Building a nanobody interface on a bacterial DUF3310 protein

The surface this nanobody covers is mostly helical, with a patch of aliphatic and aromatic side chains bordered by lysines, an arginine and a stretch of loop. It belongs to a bacterial DUF3310 domain-containing protein, possibly as one domain of a longer chain. Every structure and outcome here comes from a prediction model, with no binding measured.

Target sequence: MLDAINPNHYKSGDMQCIDSIKASMSEEAYRGYLKGSAQKYLWRYEDKHENQSEDLKKAEWFLKKLIEEVNNAGVS

Starting nanobody: QVQLQESGGGLVQPGGSLRLSCAASGSIEDYMLLGWYRQPPGKQREWVATIDDDGITPYADSVKGRFAISRDNAKNTVYLQMNDLKPEDTAVYYCNAQEYDTSSWGQGTQVTVSS

Here is the predicted structure of the unmutated complex.
């Protein structure tokens, strides 16, 4: 079963912002969003004079999210 | 640790409008995702709206078409424009900044729609 057990039971409250992004688009578009976000932070760190590792950590986080999506094939 | 402070809450009549502001202690360009949540009296906190760096703005169905989230990076501020307010919108509204798997919350601002 690839879907959440009941989408209507995905209640508000402590839903993280990233979960709202995922819910707003197709699985393919969400993978593209994660890929594009990771690419953005990888390009951006080179242009900074400070906090370069912070952008790399952000890129890593989005890449980890993308790995999760690819491994689960839409099972979350 | 980012510090978030909401303002702009208050008492408003049904059908009225209100704009909430959320000031961040650091640059909001550095946060991955920003959002608004609310906690109605006696209920659990619920998601309202999200905005990312690229301007993707999903909304909860209950506020879609009436609320608009926006950001002003120059002022390090996130806004929630609330139009056509209803009594069921009465809640403490919280700003949220997601950084990795964790979120930072403001202290909240009370919005009361008539009674």
């Amino acid at each position: 079963m690839l879907d959440a057990i009941n989408p209507n039971h995905y209640k508000s409250g402590d839903m993280q912002c990233i979960d709202s992004i995922k819910a707003s688009m197709s699985e393919e578009a969400y993978r593209g969003y994660l890929k594009g976000s990771a690419q953005k932070y990888l390009w951006r760190y080179e242009d900074k004079h400070e906090n370069q590792s912070e952008d790399l950590k952000k890129a890593e986080w989005f890449l980890k999210k993308l790995i999760e999506e690819v491994n689960n094939a839409g099972v979350s | 640790q980012v510090q978030l402070q909401e303002s702009g809450g208050g008492l408003v009549q049904p059908g009225g409008s209100l704009r909430l502001s959320c000031a961040a202690s650091g640059s909001i360009e550095d946060y991955m995702l920003l959002g608004w949540y609310r906690q109605p009296p006696g209920k659990q906190r619920e998601w309202v709206a999200t905005i990312d760096d690229d301007g993707i703005t999903p909304y909860a169905d209950s506020v879609k078409g009436r609320f608009a989230i926006s950001r002003d990076n120059a002022k390090n501020t996130v806004y929630l424009q609330m139009n056509d307010l209803k009594p069921e919108d009465t809640a403490v509204y919280y700003c949220n900044a997601q950084e990795y798997d964790t979120s930072s919350w403001g202290q909240g601002t009370q919005v009361t729609v008539s009674s």

Numbering runs sequentially along each chain, without an antibody scheme. A script picks the binder substitutions, and each round is compared with the incumbent, the best design so far.

Round one makes E29D and D30Q in CDR1, where Glu29 grazes target Arg44 and the backbone of Asp30 hydrogen-bonds to target Lys58. The pair is predicted to be deleterious. The model cannot place the variant reliably, so the cause is unclear.

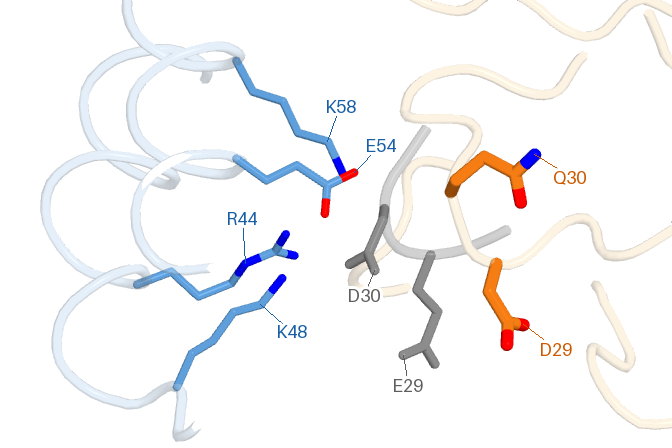
E29D and D30Q near target Arg44 and Lys58, with old side chains gray, new ones orange and target residues blue. Each close-up shows one of several predicted models, with close polar atoms joined by dashes; only those that persist from model to model count as bonds in the text.

Round two combines G35R and D53Q. Gly35 lies at the edge of target Cys17, while Asp53 forms a salt bridge with target Lys40 and a hydrogen bond with target Tyr41. The result is a large predicted loss, with no dependable pose. Arginine may crowd the site, and glutamine gives up a complementary charge.

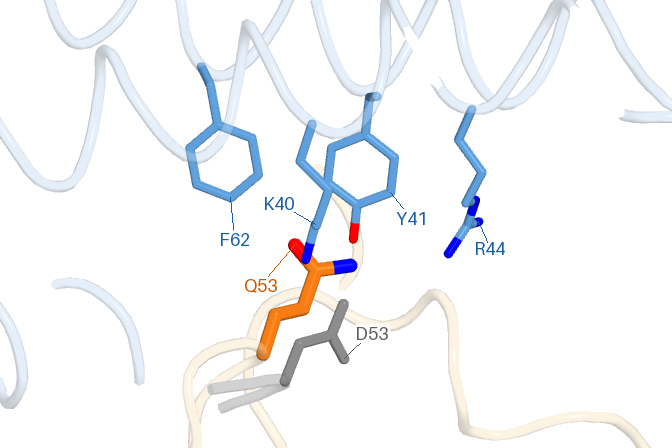
D53Q, laid onto the earlier pose, beside target Lys40, Tyr41 and Arg44.

Next come M32L and Y100M. Met32 rests against target Lys58, Trp61 and Phe62; Tyr100 lies along target Lys57, Lys58 and Trp61 and hydrogen-bonds to target Glu54. Together they are expected to reduce affinity. The placement is uncertain, though disturbing both neighbours of target Trp61 could be costly.

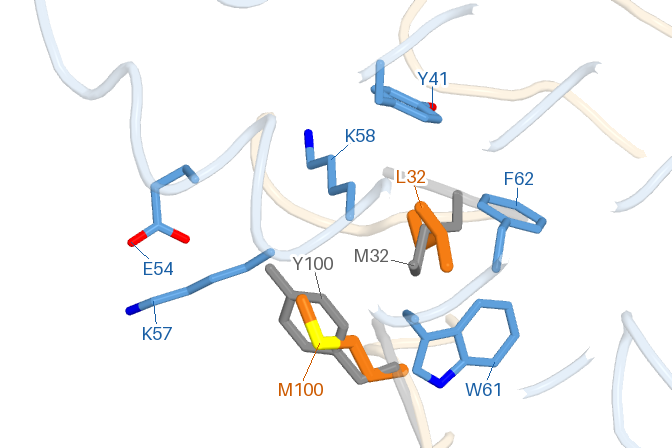
M32L and Y100M around target Lys58, Trp61 and Phe62.

Round four pairs D30G, at the backbone contact with target Lys58, with Q98D. Gln98 covers target Gln16, Cys17 and Ile18, hydrogen-bonding to the backbone of the latter two. This is predicted to be harmful. Gly30 keeps its bond, but Asp98 loses target Ile18, probably because it is shorter.

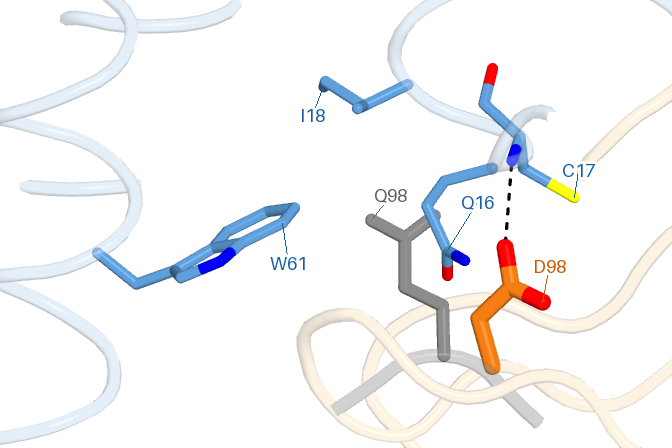
Q98D beside target Gln16, Cys17 and Ile18.

Round five brings L33E, L34T and D101S. Leu33 sits on target Cys17 and Ile18, Leu34 skims that cysteine, and Asp101 hydrogen-bonds to target Gln16 and Trp61 while pairing with target Lys65. A predicted loss follows, without a settled pose. Charging a nonpolar contact and removing a salt bridge are both plausible causes.

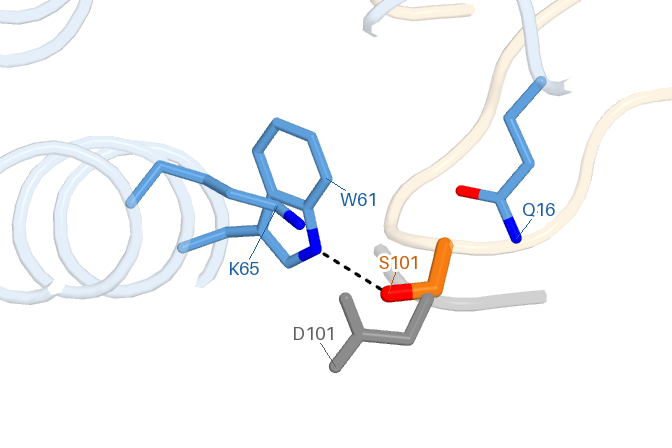
D101S beside target Gln16, Trp61 and Lys65.

In round six, L33R revisits that contact, alongside I56Q and T102S. Ile56 leans on target Tyr33, and Thr102 brushes target Gln16. The set is predicted to be strongly deleterious. No reliable complex emerges, but a charge at binder position 33 again seems ill suited to its nonpolar surroundings.

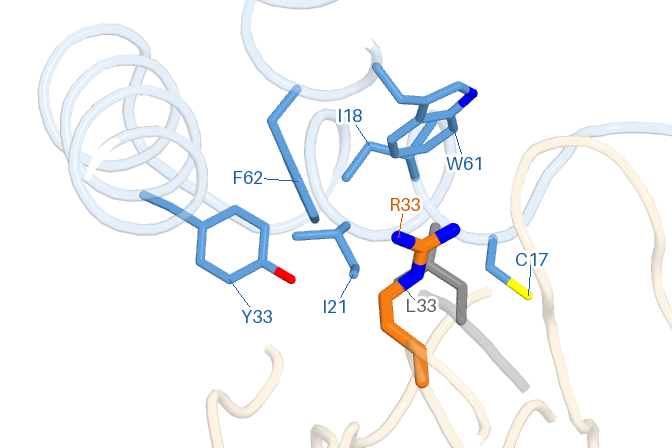
L33R among target Cys17, Ile18, Ile21 and Trp61.

Round seven tries M32L, beside target Trp61 and Phe62, with S103N, where serine hardly reaches target Gln16. Affinity is expected to fall. With the pose unresolved, there are no contacts to explain why.

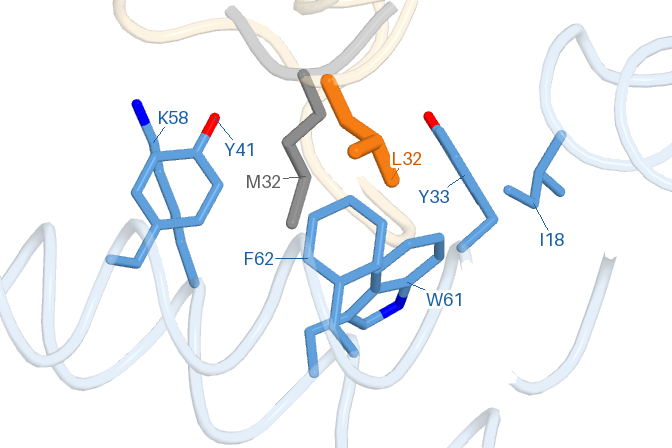
M32L, laid onto the earlier pose, near target Lys58, Trp61 and Phe62.

Round eight's I56Y and Q98V replace the isoleucine on target Tyr33 and the glutamine along target Gln16 to Ile18. They are predicted to be harmful, and the placement is doubtful. Valine's side chain cannot hydrogen-bond as glutamine's does, which may contribute.

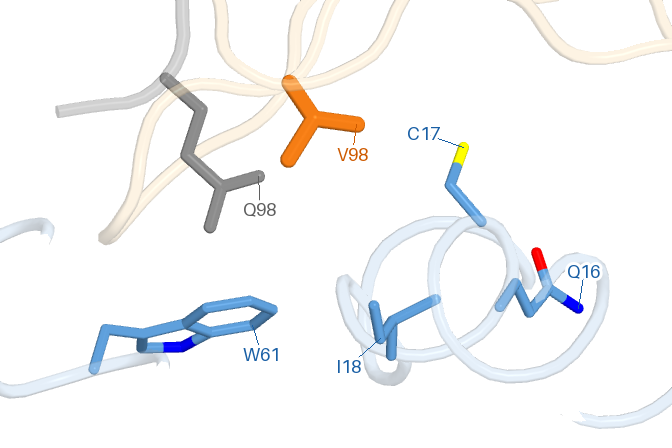
Q98V beside target Gln16, Cys17 and Ile18.

Round nine makes L33F, D53E and S103N, changing the leucine on target Cys17 and Ile18, the aspartate at target Lys40 and Tyr41, and the serine near target Gln16. The combination is predicted to be beneficial and becomes the incumbent. Phe33 extends its reach to target Ile21, Trp61 and Phe62. Glu53 keeps the aspartate's interactions, lies against target Tyr41 and adds a salt bridge to target Arg44, while Asn103 stays peripheral. Fuller packing and a longer acid could both help, but their shares cannot be separated.

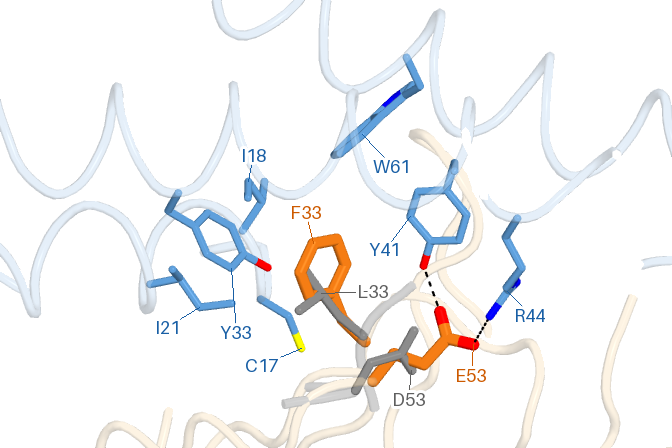
L33F and D53E with target Ile18, Ile21, Tyr41, Arg44 and Trp61.

Round ten applies D30L, at the backbone bond to target Lys58, and Y100E, at the tyrosine spanning target Glu54 to Trp61. The outcome is a predicted loss. Leu30 preserves its bond, but Glu100 gives up packing on target Lys57 and Lys58 and sits near target Glu54, where like charges probably repel. Binder Asp101 also loses its salt bridge.

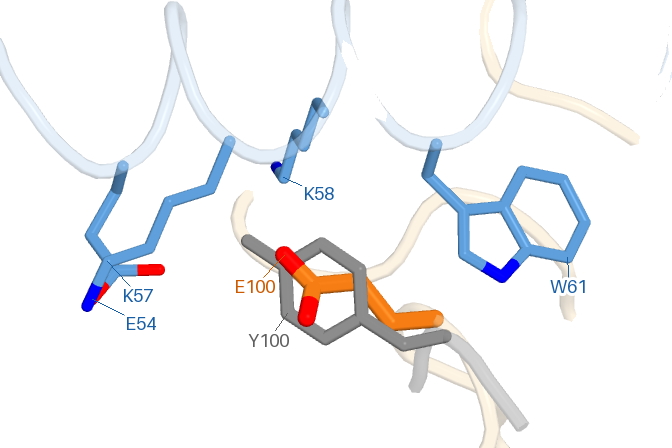
Y100E beside target Glu54, Lys57, Lys58 and Trp61.

Round eleven joins D30G, at that same backbone contact, to D54F, replacing an aspartate paired with target Lys40. This is expected to enhance affinity, and both substitutions carry forward. Gly30 retains its bond, and Phe54 lies against target Lys40, Tyr41 and Arg44. Lysine and arginine have hydrocarbon stems that a ring can cover, which may outweigh the lost salt bridge and the hydrogen bonds dropped by binder Thr50 and Gln98.

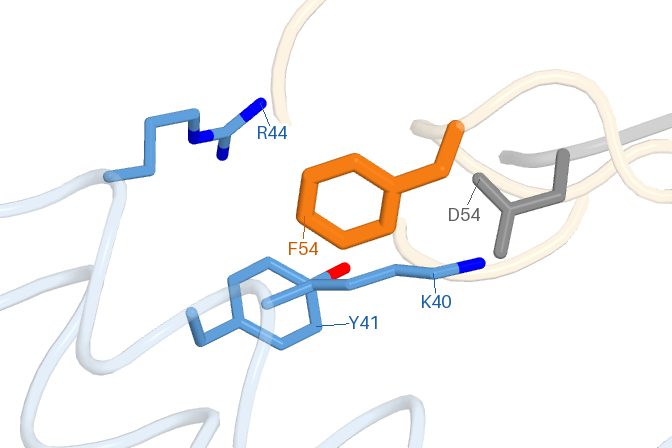
D54F beside target Lys40, Tyr41 and Arg44.

Round twelve makes Y31I and M32L. Tyr31 has no consistent partner, and Met32 touches target Lys58, Trp61 and Phe62. A predicted gain makes this the new incumbent. Leu32 lets go of target Phe62, while the backbones of binder Glu29 and Ile31 take over from Gly30 in bonding to target Lys58. Binder Gln98 regains its bond to target Ile18. The loop may simply seat better; since M32L also appears in two losing variants, its effect may depend on its neighbours.

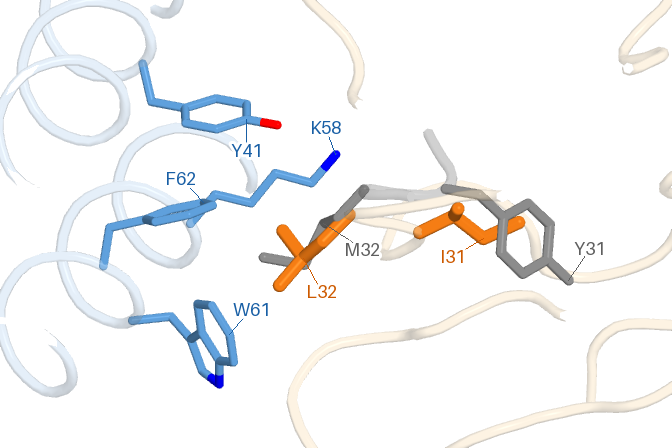
Y31I and M32L near target Tyr41, Lys58, Trp61 and Phe62.

Round thirteen introduces I56D, P58L and Y100M. Ile56 touches target Tyr33, Pro58 touches target Ile21, and Tyr100 still spans target Glu54 to Trp61. The trio is predicted to be neutral, so the incumbent stays. Asp56 trades packing for a salt bridge with target Lys40, Leu58 adds target Met25 and Tyr33, and Met100 keeps the tyrosine's packing without its bond to target Glu54. Gains and losses seem to cancel.

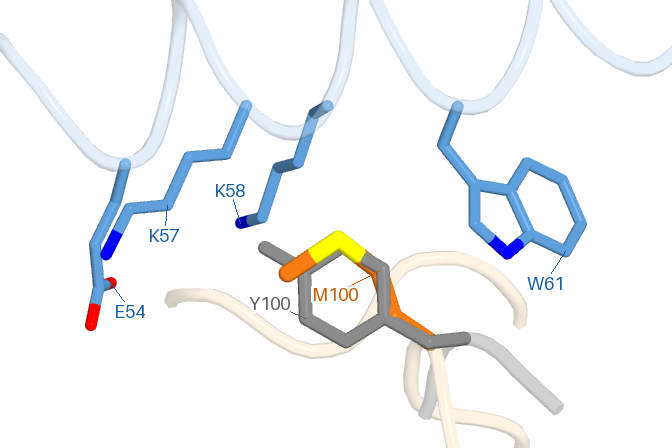
Y100M beside target Glu54, Lys57, Lys58 and Trp61.

In round fourteen, I31Q and F54E alter the isoleucine whose backbone bonds to target Lys58 and the ring on target Lys40 and Tyr41. Affinity is expected to drop sharply. Gln31 makes no lasting contact, and Glu54 of the binder pairs with target Lys40 but leaves target Tyr41. The new salt bridge apparently cannot cover those losses.

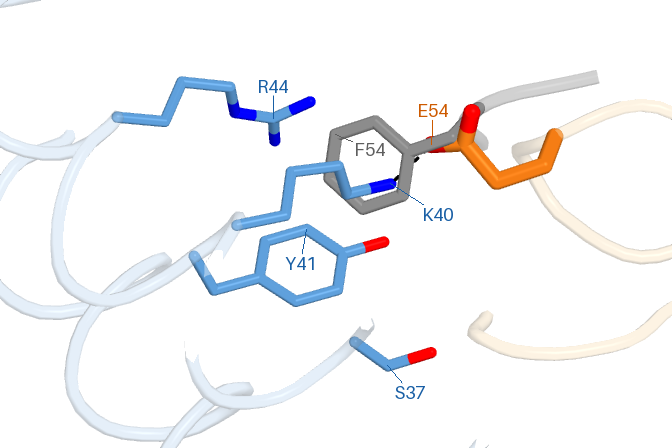
F54E beside target Lys40, Tyr41 and Arg44.

Round fifteen combines G55S, at a glycine with no regular partner, with I56D and P58L, at the contacts to target Tyr33 and Ile21. This is predicted to be harmless, with no clear gain, and is not kept. Ser55 stays uninvolved, while Asp56 and Leu58 repeat their round-thirteen contacts. Binder Asp52 loses its hydrogen bond to target Tyr33, perhaps offsetting the additions.

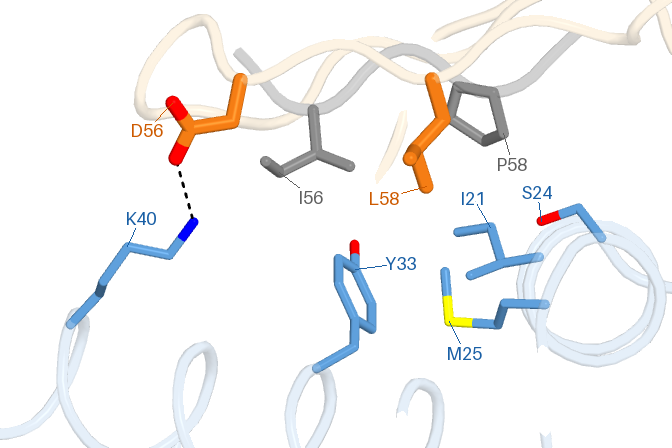
I56D and P58L near target Ile21, Met25, Tyr33 and Lys40.

Round sixteen makes L32F and F33P. Leu32 meets target Lys58 and Trp61, and Phe33 now touches target Cys17, Ile18, Ile21, Tyr33, Trp61 and Phe62. The pair is predicted to be very harmful. Phe32 swaps target Lys58 for Phe62, and Pro33 holds only target Cys17 and Ile18. Proline probably leaves the hydrophobic centre underfilled and may distort the loop.

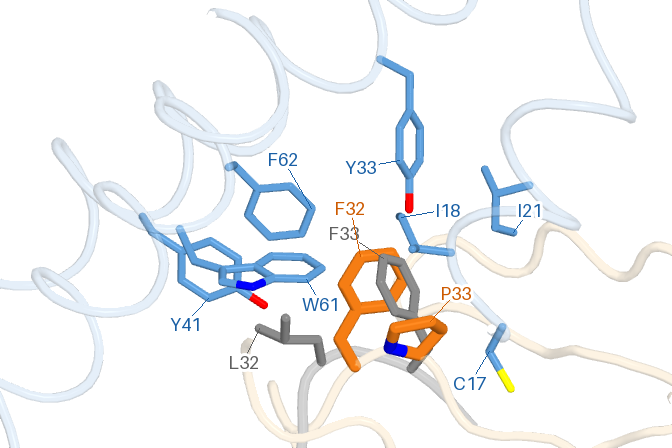
L32F and F33P among target Ile18, Ile21, Trp61 and Phe62.

Round seventeen tests F54D, at the ring on target Lys40 and Tyr41, with E99D, at a glutamate lacking stable contacts. A large predicted loss results. Asp99 remains unengaged, and Asp54 restores the salt bridge but abandons target Tyr41, while binder Ile31 loses its backbone bond. With rounds eleven and fourteen, this suggests that a ring suits binder position 54 better than an acid.

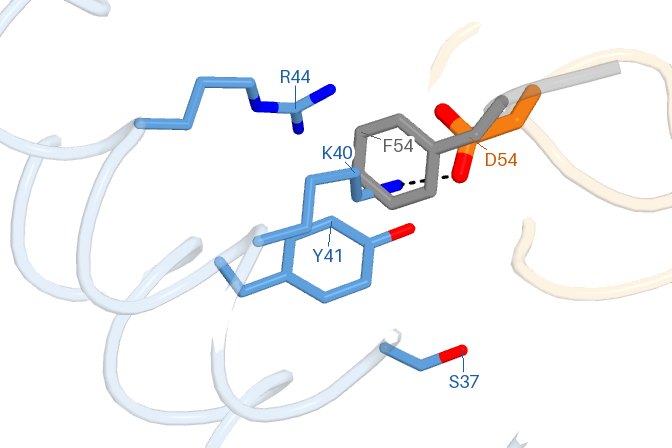
F54D beside target Lys40, Tyr41 and Arg44.

Round eighteen brings L32W and D52R, replacing the leucine on target Lys58 and Trp61 and the aspartate that touches and hydrogen-bonds to target Tyr33. These are predicted to be severely deleterious. No trustworthy pose remains, though both side chains may be too bulky.

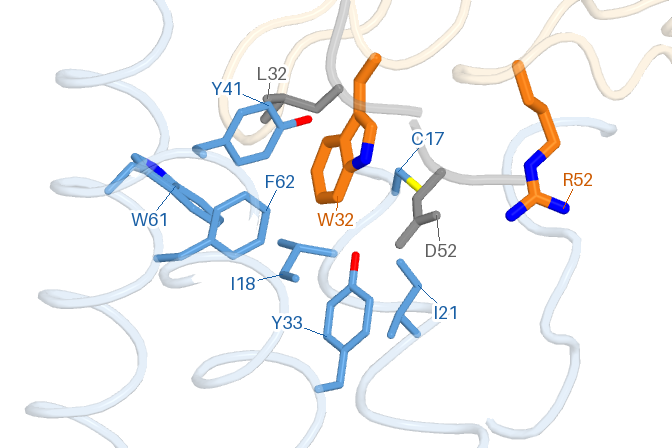
L32W and D52R near target Tyr33, Tyr41, Trp61 and Phe62.

The best design is therefore the one from round twelve, carrying D30G, Y31I, M32L, L33F, D53E, D54F and S103N. It is expected to enhance affinity greatly over the start, and its interface is modelled with confidence.

Final nanobody: QVQLQESGGGLVQPGGSLRLSCAASGSIEGILFLGWYRQPPGKQREWVATIDEFGITPYADSVKGRFAISRDNAKNTVYLQMNDLKPEDTAVYYCNAQEYDTNSWGQGTQVTVSS

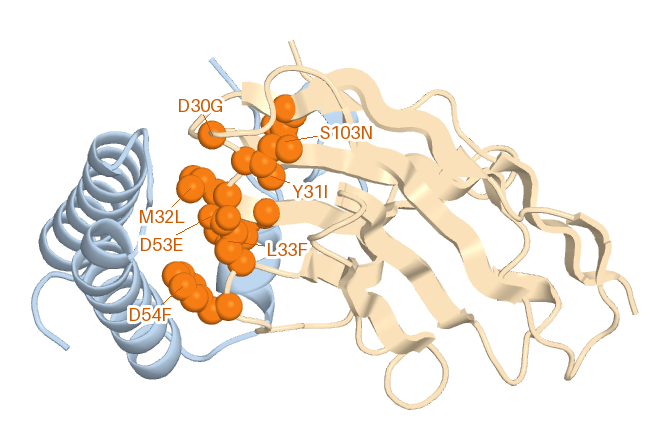
The final complex, with the target pale blue, the binder pale orange and substituted side chains as orange spheres.

The predictions favor a large hydrophobic side chain at binder position 33, where phenylalanine spans the target patch around Ile18, Ile21, Trp61 and Phe62, with a moderately sized one at 32. At the target's Lys40, Tyr41 and Arg44 edge, they favor glutamate at binder position 53 beside a ring at 54, and they keep binder Asp52 on target Tyr33. In CDR3, they favor Gln98 along the target backbone, tyrosine or methionine at 100, and Asp101 facing target Lys65. Binder positions 56 and 58 appear more forgiving. Since substitutions always arrive in groups, the warnings are inferences: avoid charge or proline at binder position 33, extra bulk at 32 and 52, shorter side chains at 98, and acids at 54 or 100.